User: What surface does this nanobody cover on its target, a bacterial PIN domain-containing protein?

Target: MKLISSDTNVWIDFLTIDRLDLPFKLPLIYLMNHEAIYNELVEPKGLSKKLLDLGLQGTELFEEEFFLAEVYRQRYQKLSVFDSIALAIAKHRVIPLLTGDGALRKAAKKEGVEVIGTIKLLDMLFENQIVDQIEYVECLRLFLTHNGGFIRLPTDELLKRIDQFE

Starting nanobody: EVQLVESGGGVVQPGGSLRLSCAASGFTFSRYVMSWVRQAPGKGPEWVSSILPFAGYTYYADSVKGRFTISRDNSKNTLYLQMNSLRPEDTALYYCARELRFGRGRFDKSSQGTLVTVSS

The predicted pose of the binder on its target:
Amino acid sequence: MKLISSDTNVWIDFLTIDRLDLPFKLPLIYLMNHEAIYNELVEPKGLSKKLLDLGLQGTELFEEEFFLAEVYRQRYQKLSVFDSIALAIAKHRVIPLLTGDGALRKAAKKEGVEVIGTIKLLDMLFENQIVDQIEYVECLRLFLTHNGGFIRLPTDELLKRIDQFE
Amino acid sequence: EVQLVESGGGVVQPGGSLRLSCAASGFTFSRYVMSWVRQAPGKGPEWVSSILPFAGYTYYADSVKGRFTISRDNSKNTLYLQMNSLRPEDTALYYCARELRFGRGRFDKSSQGTLVTVSS
């Protein structure tokens, strides 16, 4: 099982299309700092419990990760404290970062941290045959339909994938 | 509905101290990361310090570490910044902010700010 440091917004994307179950069918272990789980997953009500029941794992910070998050918070002033914590975990433990946030993605690139976003995660589900072509395209269309509200995904990347099968 | 009101700014000599307060209302204060941000004349915003809601973990910019102390009193819905050993480069408009975590931004509400001037 491969470890991945998690930010909130990928969960919101899958929740919005009512498929929060799908990421947890991959052979991945999703990590998030305990305080981030409590603070960031306040709304919608019950999201934190649902994610923990699905397999999200809380983790405590190592001392180095605490100080590294402080460095990142100062270096990347567009990041929240919890974004900085997620990046510090990914960097220190040498694991990918799950995020769709543009500022966090840019910071991760500068730190040499691999990023996996919502669309990539859905591609992995299709490539691992967890979803078939019909379900894959259906998820893409649902992301497209909800784009611009709670979901902020590159429309061109969604359309390219849909067009591949139509 | 959500309000953040700061106070405690003023003019102080180098080496002096000030204590800023930020009174919060309209939200569950105890669940939010709270931050102080400053903006010096002619410069962009600079993150100063943050405090997490539970464990009380505190984070500081290098420029203020060892001199400033962030704290909170959840029973009074109030955020504090104790500023000691003040320097002229600390002169700025100081405001408090809560961090928005629902994936869409860093701060969704901030105060108007209180001016701190450090001059001899």
């Amino acid at each position: 099982m491969k470890l991945i440091s998690s930010d909130t917004n990928v969960w919101i994307d899958f929740l919005t299309i009512d498929r929060l179950d799908l990421p947890f069918k991959l052979p991945l272990i999703y990590l998030m700092n305990h305080e981030a789980i409590y603070n960031e997953l306040v709304e919608p009500k019950g999201l934190s419990k649902k994610l923990l029941d699905l397999g999200l794992q809380g983790t405590e910070l190592f001392e180095e990760e605490f100080f590294l998050a402080e460095v990142y918070r100062q270096r990347y002033q567009k990041l929240s404290v919890f974004d900085s914590i997620a990046l510090a975990i990914a960097k220190h433990r040498v694991i990918p970062l799950l995020t769709g946030d543009g500022a966090l993605r840019k910071a991760a690139k500068k730190e040499g941290v691999e990023v996996i976003g919502t669309i990539k995660l859905l591609d992995m589900l299709f490539e691992n045959q967890i979803v078939d072509q019909i379900e894959y395209v259906e998820c893409l269309r649902l992301f497209l339909t909800h784009n611009g509200g709670f979901i902020r995904l590159p429309t061109d990347e969604l359309l390219k994938r849909i067009d591949q099968f139509e | 509905e959500v309000q953040l009101v700061e106070s405690g700014g003023g003019v102080v000599q180098p080496g002096g101290s000030l204590r800023l307060s930020c009174a919060a209302s309209g939200f569950t204060f105890s669940r939010y990361v709270m931050s102080w941000v400053r903006q010096a004349p002619g410069k962009g915003p600079e993150w100063v310090s943050s405090i997490l809601p539970f464990a009380g973990y505190t984070y500081y910019a290098d420029s203020v570490k060892g001199r400033f102390t962030i704290s909170r009193d959840n029973s009074k819905n109030t955020l504090y910044l104790q500023m000691n050993s003040l320097r002229p480069e600390d002169t700025a408009l100081y405001y408090c902010a809560r961090e928005l975590r629902f994936g869409r931004g860093r701060f969704d509400k901030s105060s108007q700010g209180t001016l701190v001037t450090v001059s001899s």

Expert: It covers a mostly helical surface, where the target's hydrophobic F66, V81 and F82 lie among charged residues such as E35, E43, E70 and R73. Numbering is sequential along each chain, not by an antibody scheme. All structures and effects on binding are a prediction model's estimates, presumably sensible but never measured.

User: Call the best design so far the template. What does F54N do in CDR2?

Expert: The modelled interface improves, and this variant becomes the template. Phenylalanine lies against target E35 and Y38, whereas asparagine hydrogen-bonds to E35, plausibly a better match for a carboxylate. Binder A55 loses its backbone hydrogen bond to E35, but binder Y57 now meets that glutamate, and binder R104 gains a salt bridge to target D13.

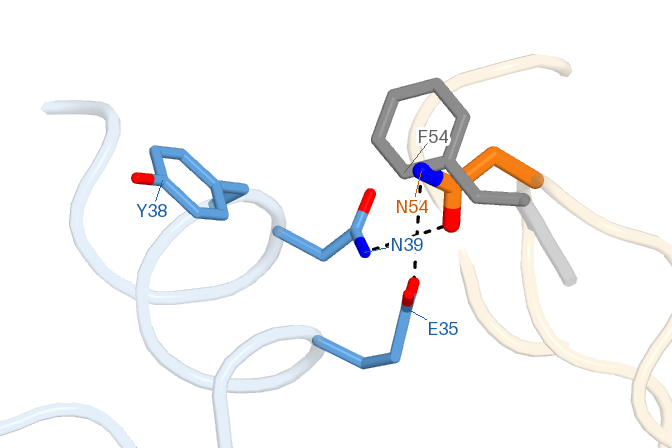
F54N beside target E35, Y38 and N39, with the old side chain gray, the new one orange and target residues blue. Only one of the repeated predictions is pictured each time, with dashes for its possible hydrogen bonds; the discussion ignores those that don't recur across predictions.

User: What about S50Q+N54Y+E99D?

Expert: It ranks far worse, with no reliable pose. In the template, binder S50 grazes the target, N54 bonds to target E35, and binder E99 holds both target R73 and the V81 backbone. Aspartate may be too short for that double role, though the other two mutations could also crowd the interface.

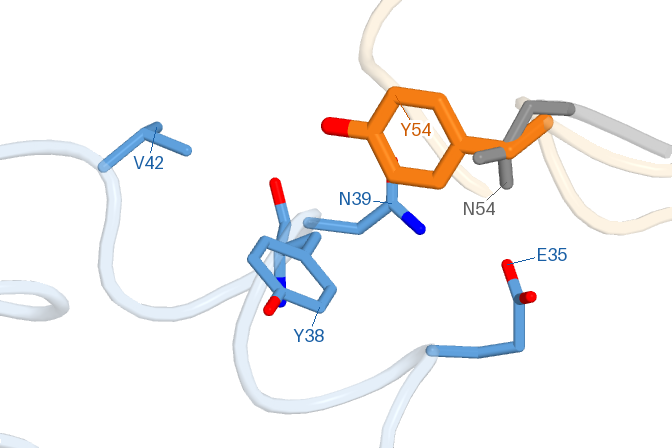
N54Y laid onto the template's pose, near target E35, Y38, N39 and V42.

User: How does L52Y+P53S+R101H fare?

Expert: Predicted affinity is much lower, and the binder's placement is uncertain. The mutations replace a leucine resting on target E35 and F82, a proline against target N39, and an arginine paired with target E43. Added bulk, a looser CDR2 or lost charge could each contribute.

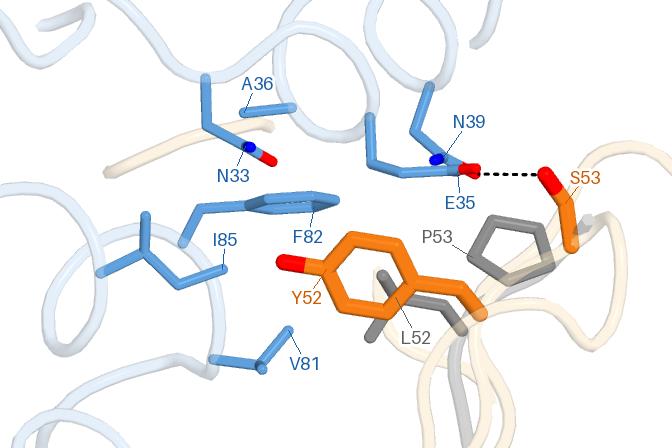
L52Y+P53S among target residues including E35, N39, V81 and F82.

User: And Y59W+F102I+R104Q?

Expert: This variant scores below the template. Tryptophan keeps the tyrosine's contacts with target F66, E70 and V81 and adds I85. However, isoleucine only brushes target T8, I12 and E43, where phenylalanine sits snugly, and glutamine gives up target N9 and the D13 salt bridge. These CDR3 losses may outweigh anything the larger ring offers.

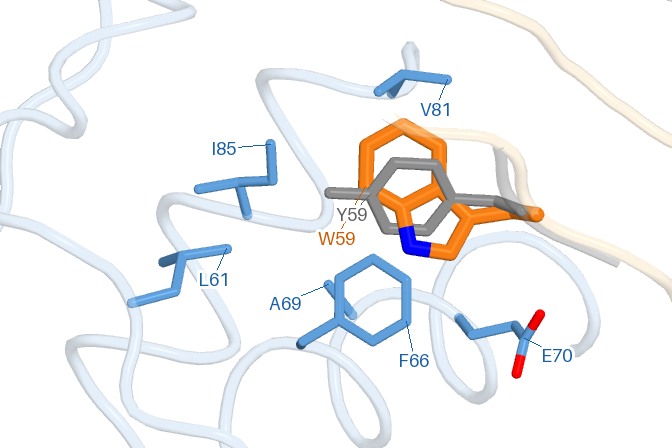
Y59W with target F66, E70, V81 and I85.

User: What happens with R106L in CDR3?

Expert: The modelled interface deteriorates sharply, leaving no dependable pose. Here the arginine forms a salt bridge with target E43. Leucine cannot, which may leave the loop short of an anchor.

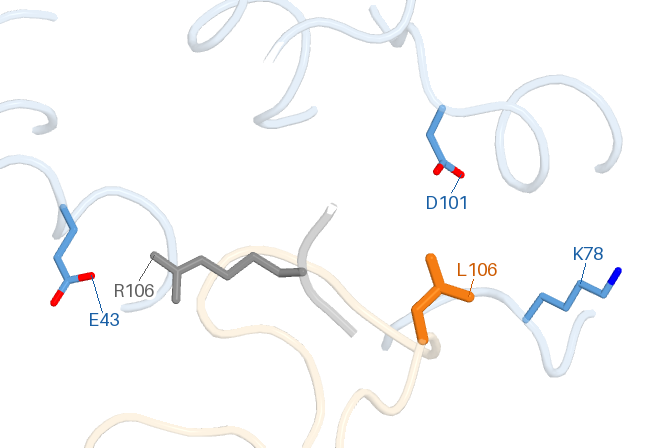
R106L laid onto the template's pose, near target E43, K78 and D101.

User: And its neighbor, G105V?

Expert: It comes out far ahead in the prediction and is carried forward. Glycine only skims target R152, and valine has no lasting target contact, so direct packing does not explain the gain. Valine may restrict the loop to a more suitable shape: binder F107 now rests on target R73, while binder R104 leaves target N9.

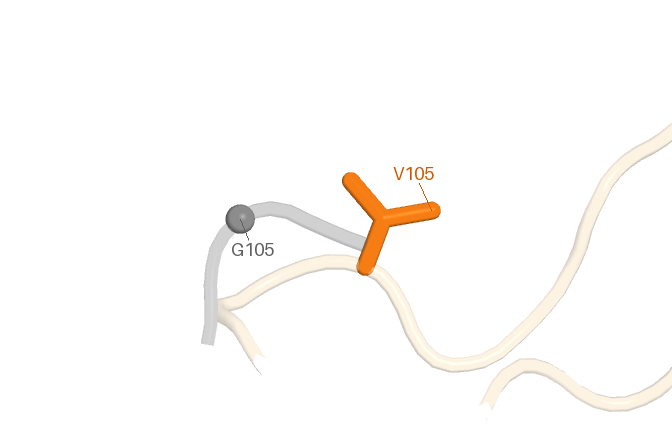
G105V, with the earlier binder laid onto the new pose and no target residue close enough to draw.

User: What does E99D+R101L+F102K do?

Expert: It scores far below the new template and cannot be placed with confidence. It shortens the glutamate that holds target R73, removes an arginine lying against target E40, and puts a charge where phenylalanine covers target T8, I12 and E43. Any of these could unsettle CDR3.

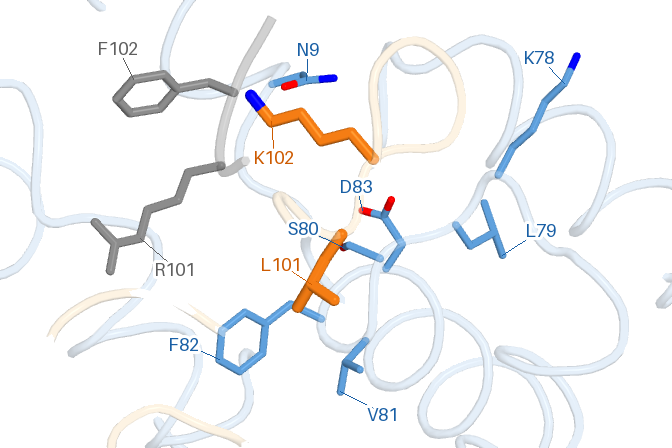
R101L+F102K laid onto the template's pose, with target N9, S80, F82 and D83.

User: How does R106L behave with V105 in place?

Expert: Again it ranks far worse, without a trustworthy pose. In this template the arginine pairs with target D83 and D101. Its partners have changed but remain acidic, so losing the positive charge is a likely part of the cost.

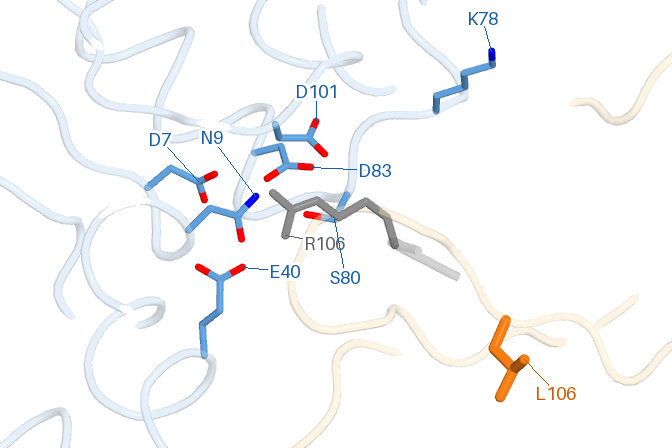
R106L laid onto the template's pose, near target K78, S80, D83 and D101.

User: What about S50R+N54Q+R101K?

Expert: Predicted affinity is far lower, and no clear pose emerges. Binder S50 lies at the fringe of target R73 and V81, where arginine could bring crowding and charge repulsion. Binder N54 by now only grazes target E35, and lysine may not reproduce binder R101's fit against target E40. The three effects cannot be separated.

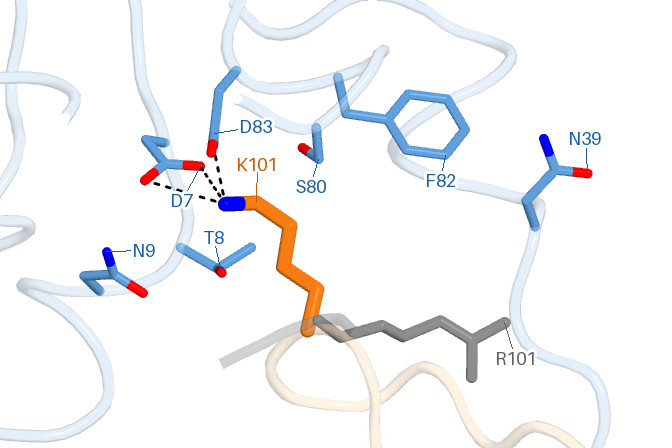
R101K with target T8, N9, N39, F82 and D83.

User: And R106G?

Expert: It comes out behind in the prediction. Glycine loses the salt bridges to target D83 and D101, while binder F102 leaves target E43 and binder F107 leaves target R73. The penalty is smaller than with leucine, suggesting that loop shape matters as well as charge.

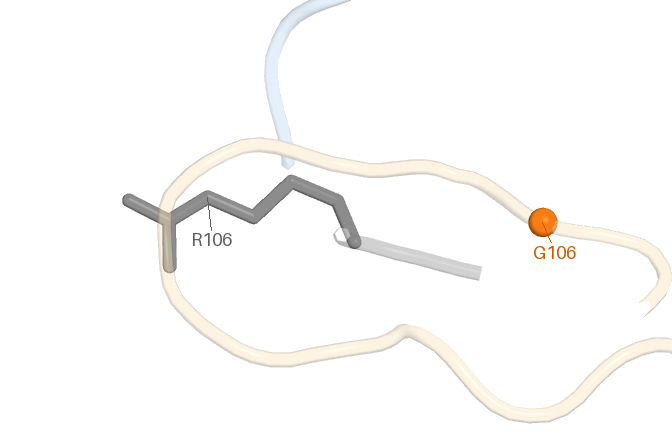
R106G, with the earlier binder laid onto the new pose and no target residue near enough to show.

User: What does L100G do?

Expert: The variant ranks worse. Neither residue holds a stable contact with the target, but binder F107 loses its packing against target R73. The leucine may support this arrangement of CDR3 indirectly.

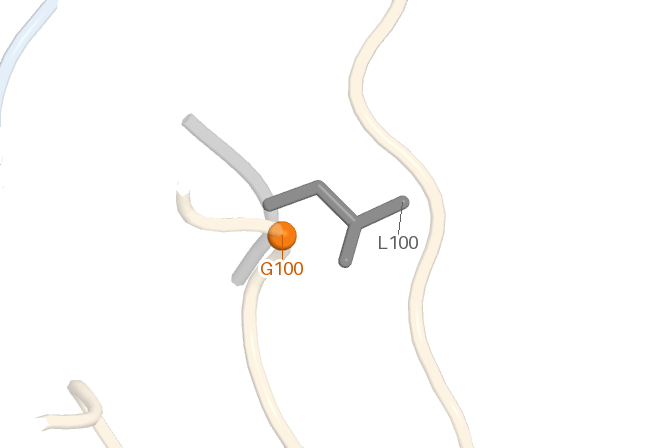
L100G, with no target residue within drawing range.

User: How about N54F+R101F+F107Y?

Expert: It falls far behind in the prediction, with the pose unresolved. Phenylalanine returns beside target E35, another replaces the arginine against target E40, and the ring on target R73 gains a hydroxyl. Nonpolar rings beside two acids may be a poor match, but no mutation is isolated.

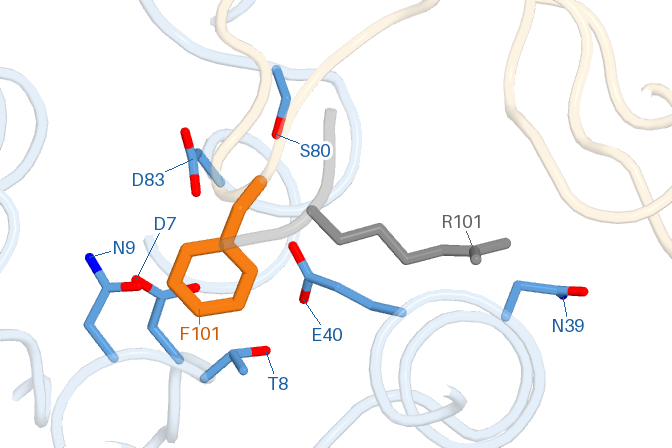
R101F laid onto the template's pose, near target N39, E40 and D83.

User: What about S35G, just after the binder's CDR1?

Expert: The modelled interface deteriorates severely, and the pose becomes unreliable. Serine makes only glancing contact with target R73, too little to explain this. Glycine might destabilize the strand that supports the binding loops.

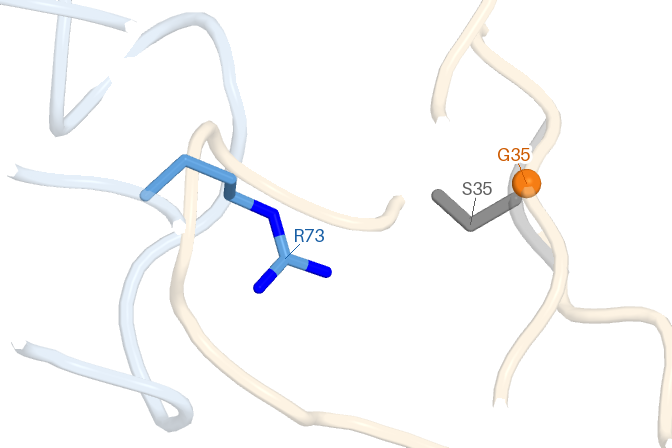
S35G laid onto the template's pose, beside target R73.

User: And V33E+Y57R+R101F?

Expert: This scores far below the template, with no credible placement. Binder V33 sits on target V81 and F82, where burying a carboxylate should be costly. That is only one candidate, since the tyrosine against target E35 and the arginine against target E40 also change.

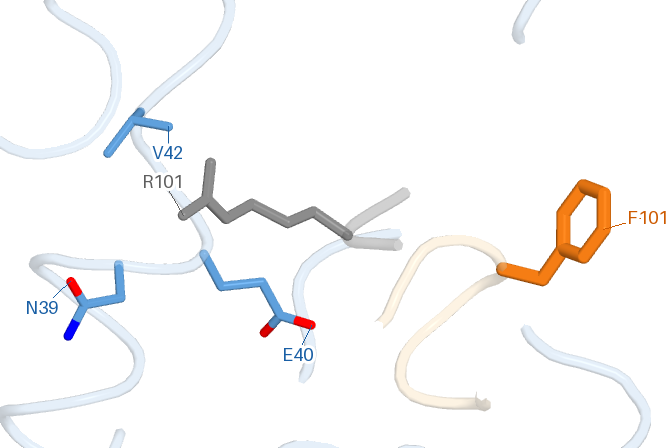
R101F laid onto the template's pose, by target N39, E40 and V42.

User: What does L52Y do alone?

Expert: Predicted affinity is much lower, and the binder finds no convincing pose. Leucine fits against target E35 and F82, and a larger, rigid ring probably lacks room there. This mutation may also account for the earlier result with L52Y+P53S+R101H.

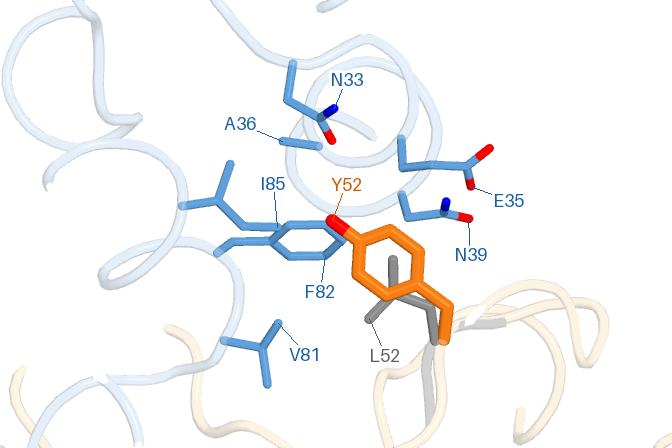
L52Y laid onto the template's pose, among target E35, A36, V81 and F82.

User: How does L100G+R106L+F107Y fare?

Expert: It ranks better and becomes the template. Binder L106 trades the arginine's salt bridges for packing against target K78 and S80, binder Y107 hydrogen-bonds to target R73, and binder G100 brushes target E40. In CDR1, R31 gains hydrogen bonds to target N39 and the Y38 backbone.

Both L100G and R106L rank worse alone, so the mutations appear to depend on one another. Perhaps glycine lets CDR3 shift into a shape that suits the leucine and tyrosine.

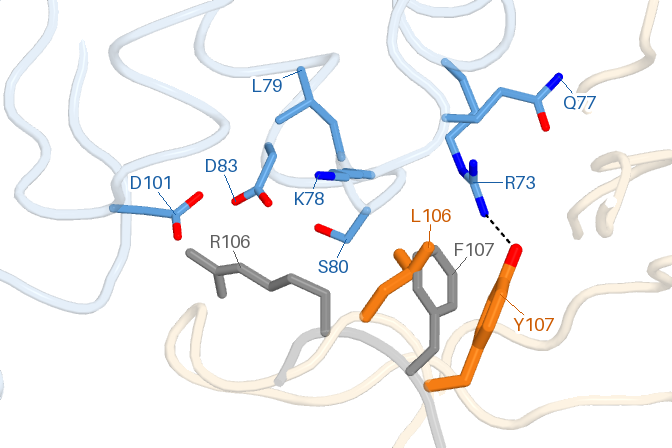
R106L+F107Y with target R73, K78, S80, D83 and D101.

User: What about Y57R+Y59I+F102E?

Expert: It ranks about level, so the template stays. Arginine keeps the contact with target F66 and adds a salt bridge to E63, while isoleucine retains target F66, E70 and V81 and reaches R73. Glutamate, however, barely reaches target T8 and I12, which phenylalanine covers. Binder L52 also moves from target E35 and F82 to F66, and binder P53 meets target F82. The gains and losses may cancel.

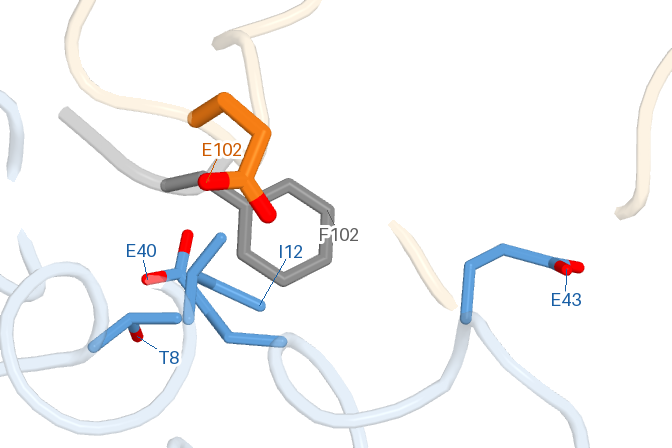
F102E near target T8, I12, E40 and E43.

User: And V33Y in CDR1?

Expert: It comes out far behind in the prediction. Tyrosine still lies on target V81 and F82, but binder L52 loses both, and binder R31 loses its hydrogen bond to target N39. The larger ring seems to displace its neighbors.

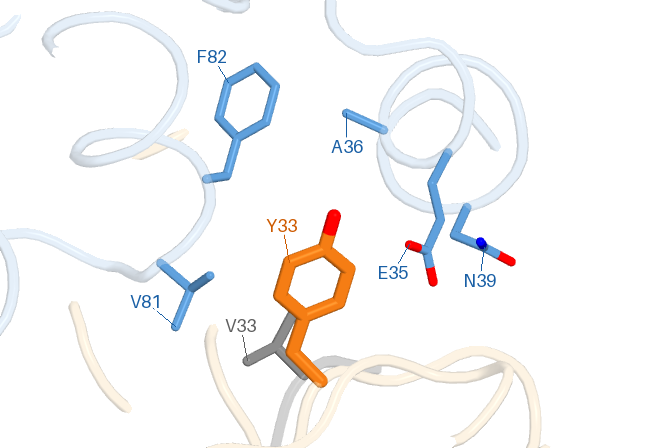
V33Y with target E35, N39, V81 and F82.

User: Which design is best overall?

Expert: The one carrying F54N+L100G+G105V+R106L+F107Y. It ranks far better than the start, and its interface is predicted with confidence.

Final nanobody: EVQLVESGGGVVQPGGSLRLSCAASGFTFSRYVMSWVRQAPGKGPEWVSSILPNAGYTYYADSVKGRFTISRDNSKNTLYLQMNSLRPEDTALYYCAREGRFGRVLYDKSSQGTLVTVSS

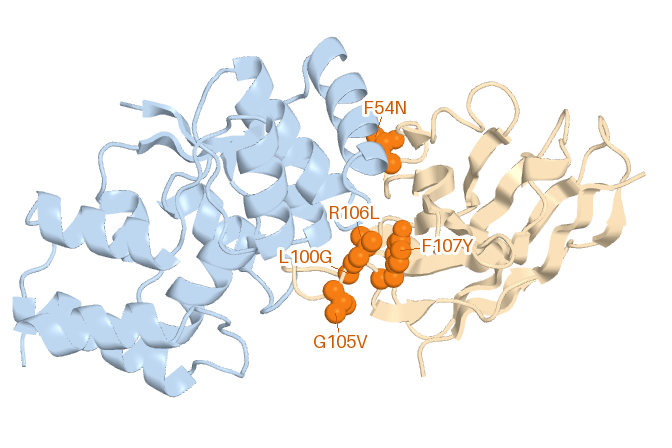
The final complex, with the target pale blue, the binder pale orange and side chains that differ from the start as orange spheres.

User: What does this target want from a binder?

Expert: The predictions favor modestly sized aliphatic residues at binder positions 33 and 52, against target V81 and F82. Beside them, binder E99 and Y107 give target R73 a salt bridge and a hydrogen bond. Binder Y57 and Y59 cover target F66, and binder F102 covers target T8 and I12, although one joint replacement of these three is tolerated. The binder's W47, Y60, D62 and K65 engage target E70 through Q77, but no variant tests them.

The predictions also prefer asparagine to phenylalanine at binder position 54, and valine to glycine at 105, the latter probably for loop shape. Leucine at 106 is favored only in the variant that also has G100 and Y107; otherwise arginine, paired with target acids, ranks better. They disfavor tyrosine at 33 or 52 and glycine at 35. Every variant that changes binder S50, E99 or R101 also ranks far worse, though always with other mutations present, so keeping those residues is the cautious choice.